# Fitting a nanobody to a DUF1330 protein

The surface this nanobody covers combines one face of a helix with neighboring loops and strands, mixing nonpolar side chains, charged groups and exposed backbone. It belongs to a bacterial DUF1330 domain-containing protein.

Target sequence: MAAYVMGRVTITDGSWVEDYIPKVQAQVESYGGRYLARNTEIEKLEGSDELPNVAVILEFPSLERAREWYHSAEYQPLLKARQAGSIGNLILLEGL

Starting nanobody: EVQLVESGGGLVQAGGSLRLSCVASGIRIELHLMAWYRQPPGNERDWVATIIGETIFYADSVKGRFTVSRDNAKNTLYLQMNSLEPEDTATYYCWDFNYDIWGQGTLVTVSS

Folding the sequences together gives this model.
Amino acid sequence: MAAYVMGRVTITDGSWVEDYIPKVQAQVESYGGRYLARNTEIEKLEGSDELPNVAVILEFPSLERAREWYHSAEYQPLLKARQAGSIGNLILLEGL
Amino acid sequence: EVQLVESGGGLVQAGGSLRLSCVASGIRIELHLMAWYRQPPGNERDWVATIIGETIFYADSVKGRFTVSRDNAKNTLYLQMNSLEPEDTATYYCWDFNYDIWGQGTLVTVSS
């Protein structure tokens, strides 16, 4: 079953972003995943919460592969950079 | 096709000013995260500024001297550079986060 990481990220510091994107894409690919979406054009269809300024969707071949990437030693420096320069809400779910 | 084209670089004396332009096509820049970077001769690329929505972030080395602005009707991002120093000499690039696309750059040379 494919698995999805869905992220709502509000960037608060721009200095880390250019370095982060290609490195995470390569890591995600090495875990068998890919970006399905990475966008700042975000339309609110409903709800009262403030929108993020970036939305992402990653696809992985399984929940296990997504967890392995997210907790991997190689992702941790990039994770720390993102957390220091943004406010993020990431969720993981299995597809149908 | 998404393209970014920088212009406005040139030779300027220390203390002077320049305004760089980045004309975009294939995107609406007001909806994207855009940034300015610069690469000094023989050195790594450095972050200069980022704009997303109405929020602008600046590198400490340029705060108070550089200003980012946007003309949505012309789909153009600007970098106003004031009080230029020889250390500002670099090729300046604009970057689009959403597509991870760079312009070809415009050279700024600041002489003493």

All structures and outcomes here are predictions rather than measurements, and real binding may differ. Numbering is sequential along each chain, not by an antibody scheme. Each variant is built from, and compared with, the best design so far.

## CDR2 and its CDR3 neighbors

What does T50Y+F57Y, placing two tyrosines in CDR2, do?

The variant ranks worse and is dropped. Binder Thr50 only grazes target Gly14, whereas Tyr50 hydrogen bonds to target Asn53 and the Ile11 backbone. However, binder Phe57 lies against target Ile11, Thr12 and Asp13, and Tyr57 retains only Thr12. Lost packing may outweigh the new bonds, though neither edit is isolated.

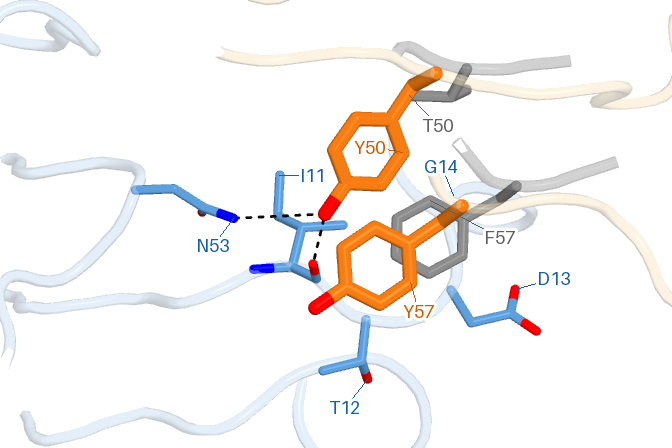
T50Y+F57Y beside target Ile11 to Gly14 and Asn53, with old side chains gray, new ones orange and target residues blue. In every panel, a dashed line is a polar contact in that particular model; the description keeps to bonds found in a majority of the models.

How does G53Q, adding a side chain in CDR2, fare?

It gives a better predicted binder and is kept. Glycine has no steady target contact, and glutamine only brushes target Thr40 and Asn53, so the contacts hardly explain the gain.

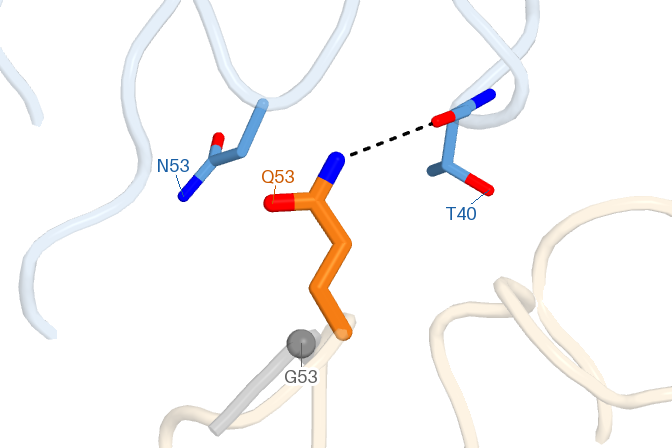
G53Q beside target Thr40 and Asn53.

What follows from F57Q+N98Y, in CDR2 and CDR3?

The pair is predicted to be deleterious and is discarded. Binder Gln57 trades the aromatic ring for hydrogen bonds to the backbone of target Ile11, Thr12 and Gly14. Binder Tyr98 rests against target Arg38 and Asn39, with a backbone hydrogen bond to Arg38, but loses asparagine's bonds to Asn39 and Thr40. New hydrogen bonds must repay the cost of displacing water, and these may not.

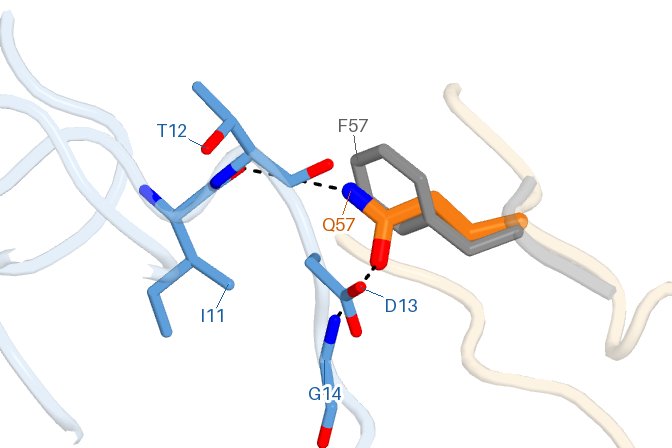
F57Q beside target Ile11 to Gly14.

What about I52V+D100E, shortening a CDR2 side chain and lengthening one in CDR3?

This variant ranks better, and both edits carry forward. Binder Val52 meets target Thr40 as well as Asn53, which isoleucine already touches. Binder Asp100 scarcely reaches target Arg38, while Glu100 forms a salt bridge with it and contacts target Ile21. The extra reach plausibly helps, but either edit could be responsible.

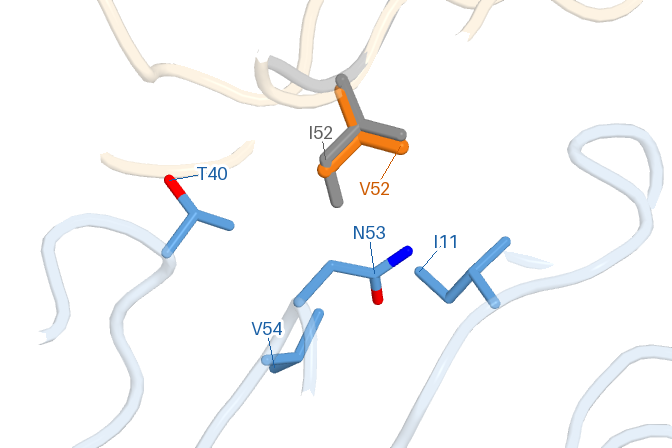
I52V beside target Ile11, Thr40, Asn53 and Val54.

## The center and rim of the interface

How does L33F+N98L, in CDR1 and CDR3, affect the complex?

It is predicted to destabilize it greatly and is dropped. Binder Phe33 presses against target Ile11, Val17 and Thr40, which leucine only skims. Binder Leu98, lacking an amide, gives up the hydrogen bonds to target Asn39 and Thr40. Both variants replacing Asn98 rank worse, suggesting these bonds matter, although each includes another edit.

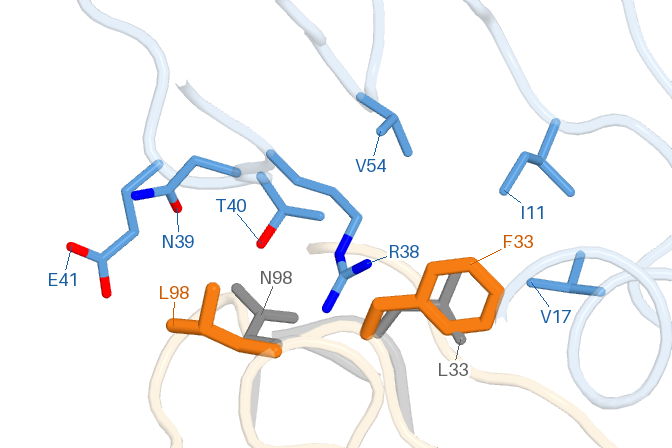
L33F+N98L beside target Ile11, Val17, Arg38, Asn39 and Thr40.

What happens with I56L in CDR2?

The edit is predicted to be neutral and is not kept. Neither isomer makes a lasting contact with the target, which fits this result.

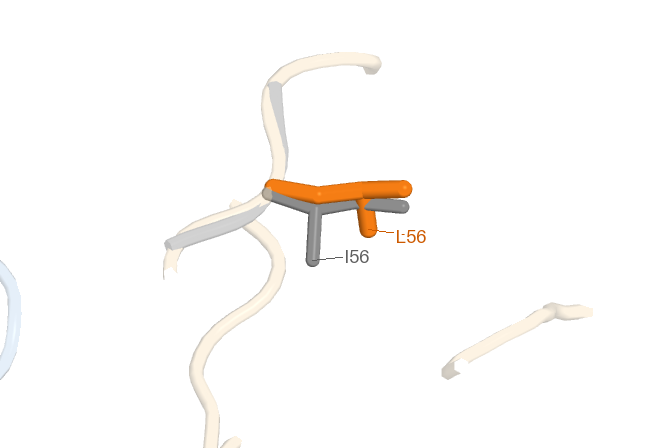
I56L, with no target residue close enough to draw.

How does F57N, also in CDR2, compare?

It makes a poorer predicted binder, so phenylalanine stays. Binder Asn57 hydrogen bonds to the target Thr12 backbone and touches Asp13, but loses packing against Ile11 and Thr12. Binder Gln53 also loses a bond it has by now formed to the target Thr40 backbone. This single edit suggests that position 57 benefits more from nonpolar packing than from a polar bond.

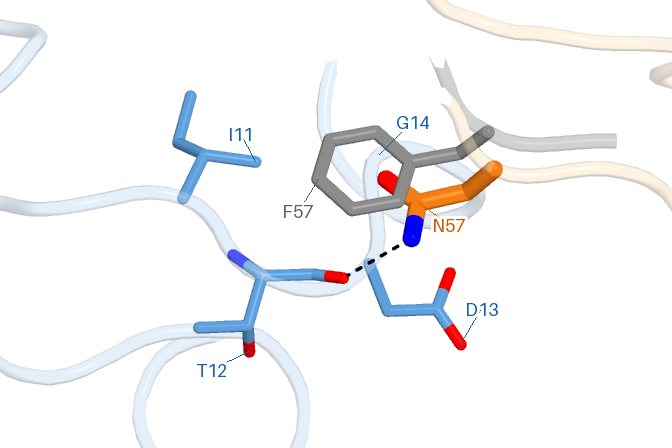
F57N beside target Ile11 to Gly14.

What does E100Q, removing a CDR3 charge, change?

The variant ranks about the same, and glutamate stays. Binder Gln100 still touches target Ile21 but loses both packing and the salt bridge with Arg38. The charge pair therefore appears dispensable here.

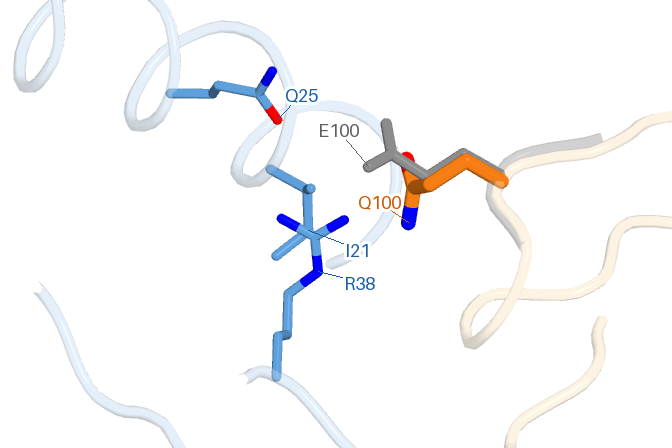
E100Q beside target Ile21, Gln25 and Arg38.

What is the effect of L31M in CDR1?

It is predicted to be neutral and is left out. Both residues make a backbone hydrogen bond to target Thr40 and lie against Glu41. Binder Val52 loses contact with target Thr40 at no evident cost.

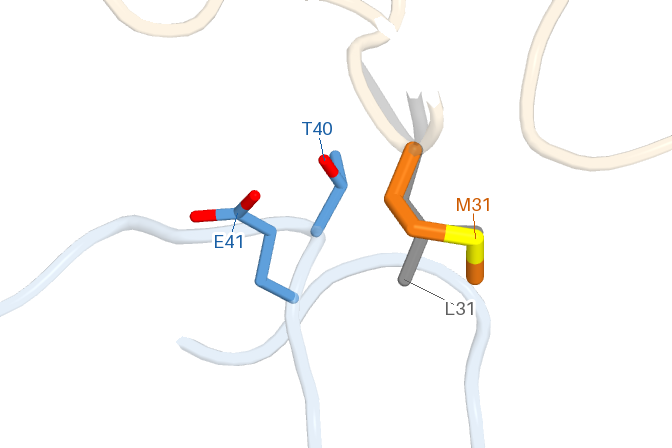
L31M beside target Thr40 and Glu41.

## The target helix and the loop before it

How does T50S+W95K, in CDR2 and CDR3, fare?

It ranks far worse and is discarded. Beforehand, binder Thr50 touches target Gly14, and binder Trp95 covers target Val17 and Glu18. The variant cannot be placed reliably, so its contacts are unknown. Lysine might seem a match for that glutamate, but it may be unable to replace tryptophan's broad surface.

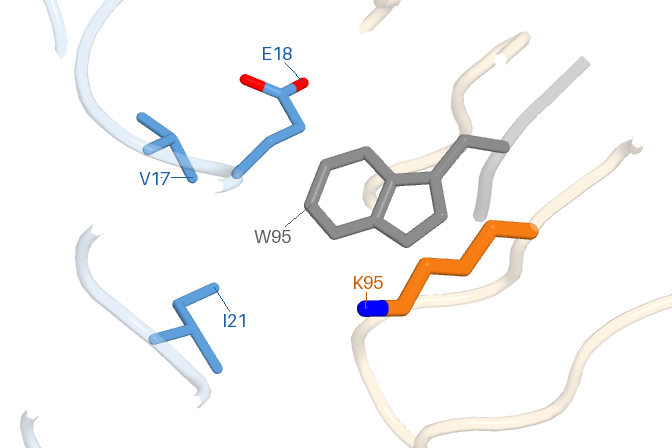
W95K beside target Val17, Glu18 and Ile21.

What comes of T50R+E100R, putting arginines in CDR2 and CDR3?

The pair is predicted to be strongly deleterious and is dropped, with no trustworthy bound arrangement emerging. Binder Arg100 might repel target Arg38, glutamate's former partner, while binder Arg50 might be too bulky where threonine meets target Gly14.

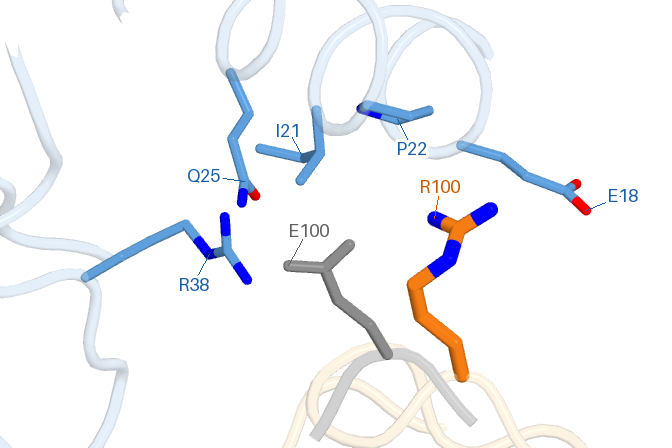
E100R beside target Glu18, Ile21, Gln25 and Arg38.

What does I56L+F57L, making adjacent leucines in CDR2, do?

It is predicted to stabilize the complex, and both edits are kept. Binder Leu56 remains out of contact, while Leu57 preserves packing against target Ile11, Thr12 and Asp13. Binder Trp47 gains contact with target Asp13, and binder Gln53 bonds to the target Pro52 backbone, although binder Thr50 eases away from target Gly14. Since I56L alone is neutral, F57L probably drives the gain, perhaps because a smaller nonpolar group lets its neighbors settle closer.

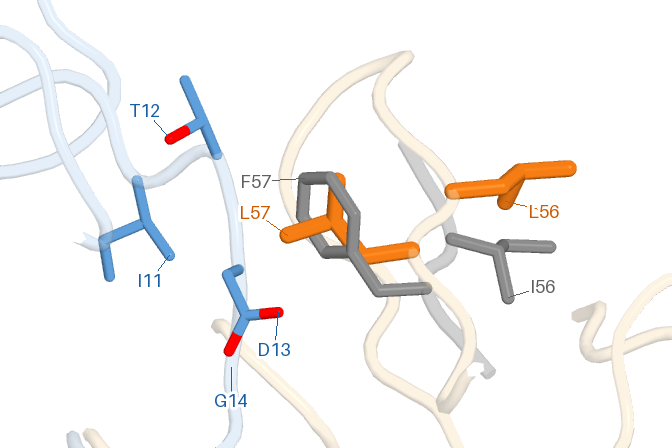
I56L+F57L beside target Ile11 to Gly14.

## Around target Arg38 to Glu41

How does L31P+W95F, in CDR1 and CDR3, compare?

This is a far poorer predicted binder and is dropped. Binder Pro31 retains leucine's contacts, but Phe95 touches target Ile21 instead of Val17 and Glu18. Binder His32 leaves target Glu41, and binder Asn98 loses its bond to target Asn39, though binder Arg45 gains a salt bridge to target Glu18. The smaller ring, proline's rigidity or both may be responsible.

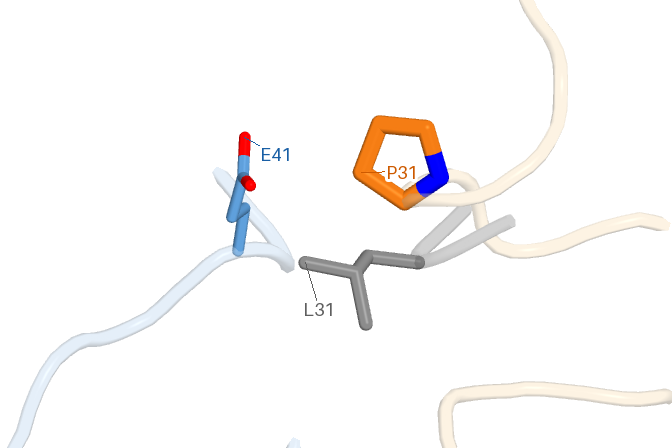
L31P beside target Glu41.

What happens with L33M in CDR1?

It ranks about level, so leucine stays. Light contact with target Ile11 and Thr40 becomes firmer contact with Ile11 alone, apparently an even trade.

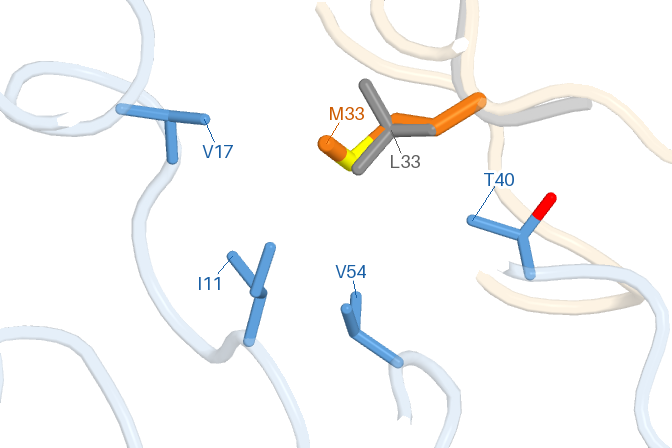
L33M beside target Ile11, Val17, Thr40 and Val54.

What follows from L31Q+F97M, in CDR1 and CDR3?

The pair is predicted to be neutral and is not adopted. Binder Gln31 keeps the backbone bond to target Thr40 but leaves Glu41. Binder Phe97 contacts target Val17, Ile21, Arg38, Thr40 and Val54, with a backbone bond to Arg38, whereas Met97 retains only Val17 and Ile21. The contacts do not explain why these losses cost so little.

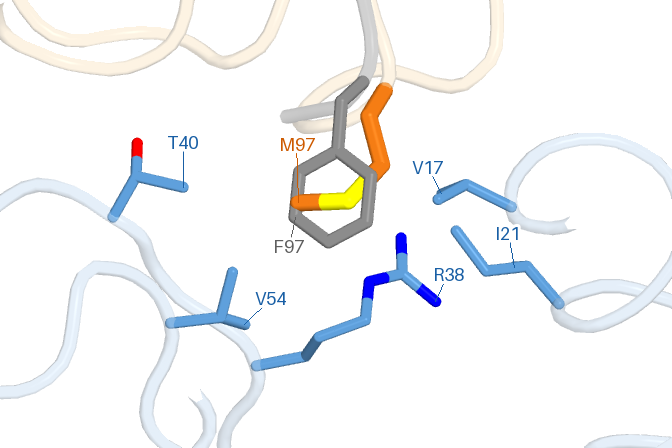
F97M beside target Val17, Ile21, Arg38, Thr40 and Val54.

What about T50L+E100D, in CDR2 and CDR3?

The variant ranks worse and is set aside. Binder Leu50, like threonine, only grazes target Gly14, while binder Asp100 loses the packing and salt bridge with target Arg38. Bonds from binder Gln53 to target Pro52 and from binder Phe97 to target Arg38 also disappear. Because glutamine is tolerated at position 100, length may matter more than negative charge, though T50L could contribute.

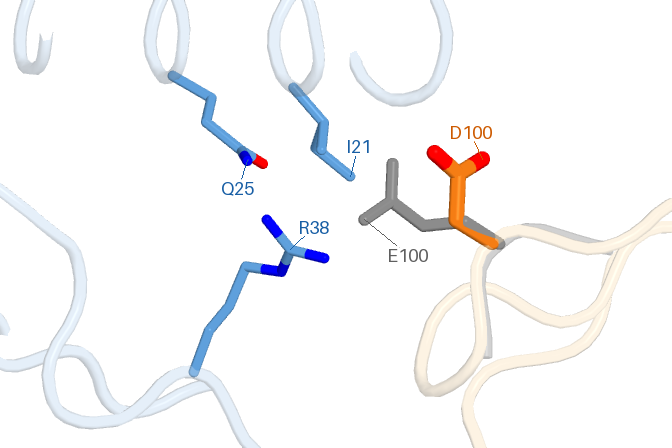
E100D beside target Ile21, Gln25 and Arg38.

How does L33V+F97L, shrinking side chains in CDR1 and CDR3, affect the complex?

It is predicted to destabilize it markedly and is dropped. Binder Val33 rests against target Ile11, which leucine only brushes. Binder Leu97 keeps target Val17, Ile21 and Arg38 but loses Thr40, Val54 and the backbone bond. Binder His32, Val52 and Gln53 each lose a contact too. Since Met97 is tolerated with fewer contacts, the losses at position 97 alone cannot explain this, and shrinking both residues may underfill the interface.

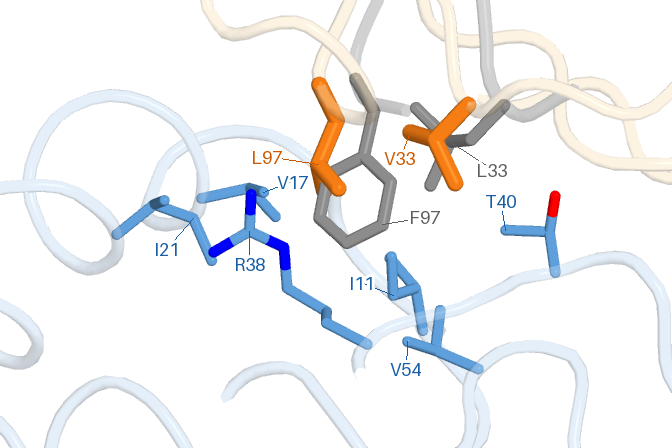
L33V+F97L beside target Ile11, Val17, Ile21, Arg38, Thr40 and Val54.

## The whole interface

The best design overall carries I52V+G53Q+I56L+F57L+D100E. It ranks far better than the start, and its interface is confidently predicted.

Final nanobody: EVQLVESGGGLVQAGGSLRLSCVASGIRIELHLMAWYRQPPGNERDWVATIVQETLLYADSVKGRFTVSRDNAKNTLYLQMNSLEPEDTATYYCWDFNYEIWGQGTLVTVSS

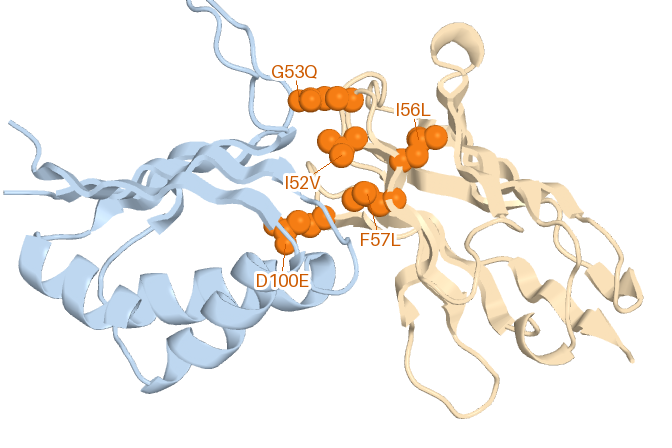
The final complex, with the target pale blue, the binder pale orange and side chains that differ from the start as orange spheres.

The predictions favor a binder that covers the target helix with broad nonpolar side chains: Trp95 over target Val17 and Glu18, supported by framework Tyr37 and Trp102, and Phe97 spanning target Val17, Ile21 and Val54. Along target Ile11 to Asp13, they prefer leucine at binder position 57 to phenylalanine or polar replacements.

Near target Thr40, they favor Val52 for packing and the amides of Gln53 and Asn98 for hydrogen bonds. Binder position 100 suits glutamate or glutamine, while positions 31, 33 and 56 tolerate some conservative changes.

On the less certain evidence of paired edits, the predictions argue against replacing binder Trp95 or Asn98, enlarging Thr50, putting arginine at position 100, or shrinking positions 33 and 97 together.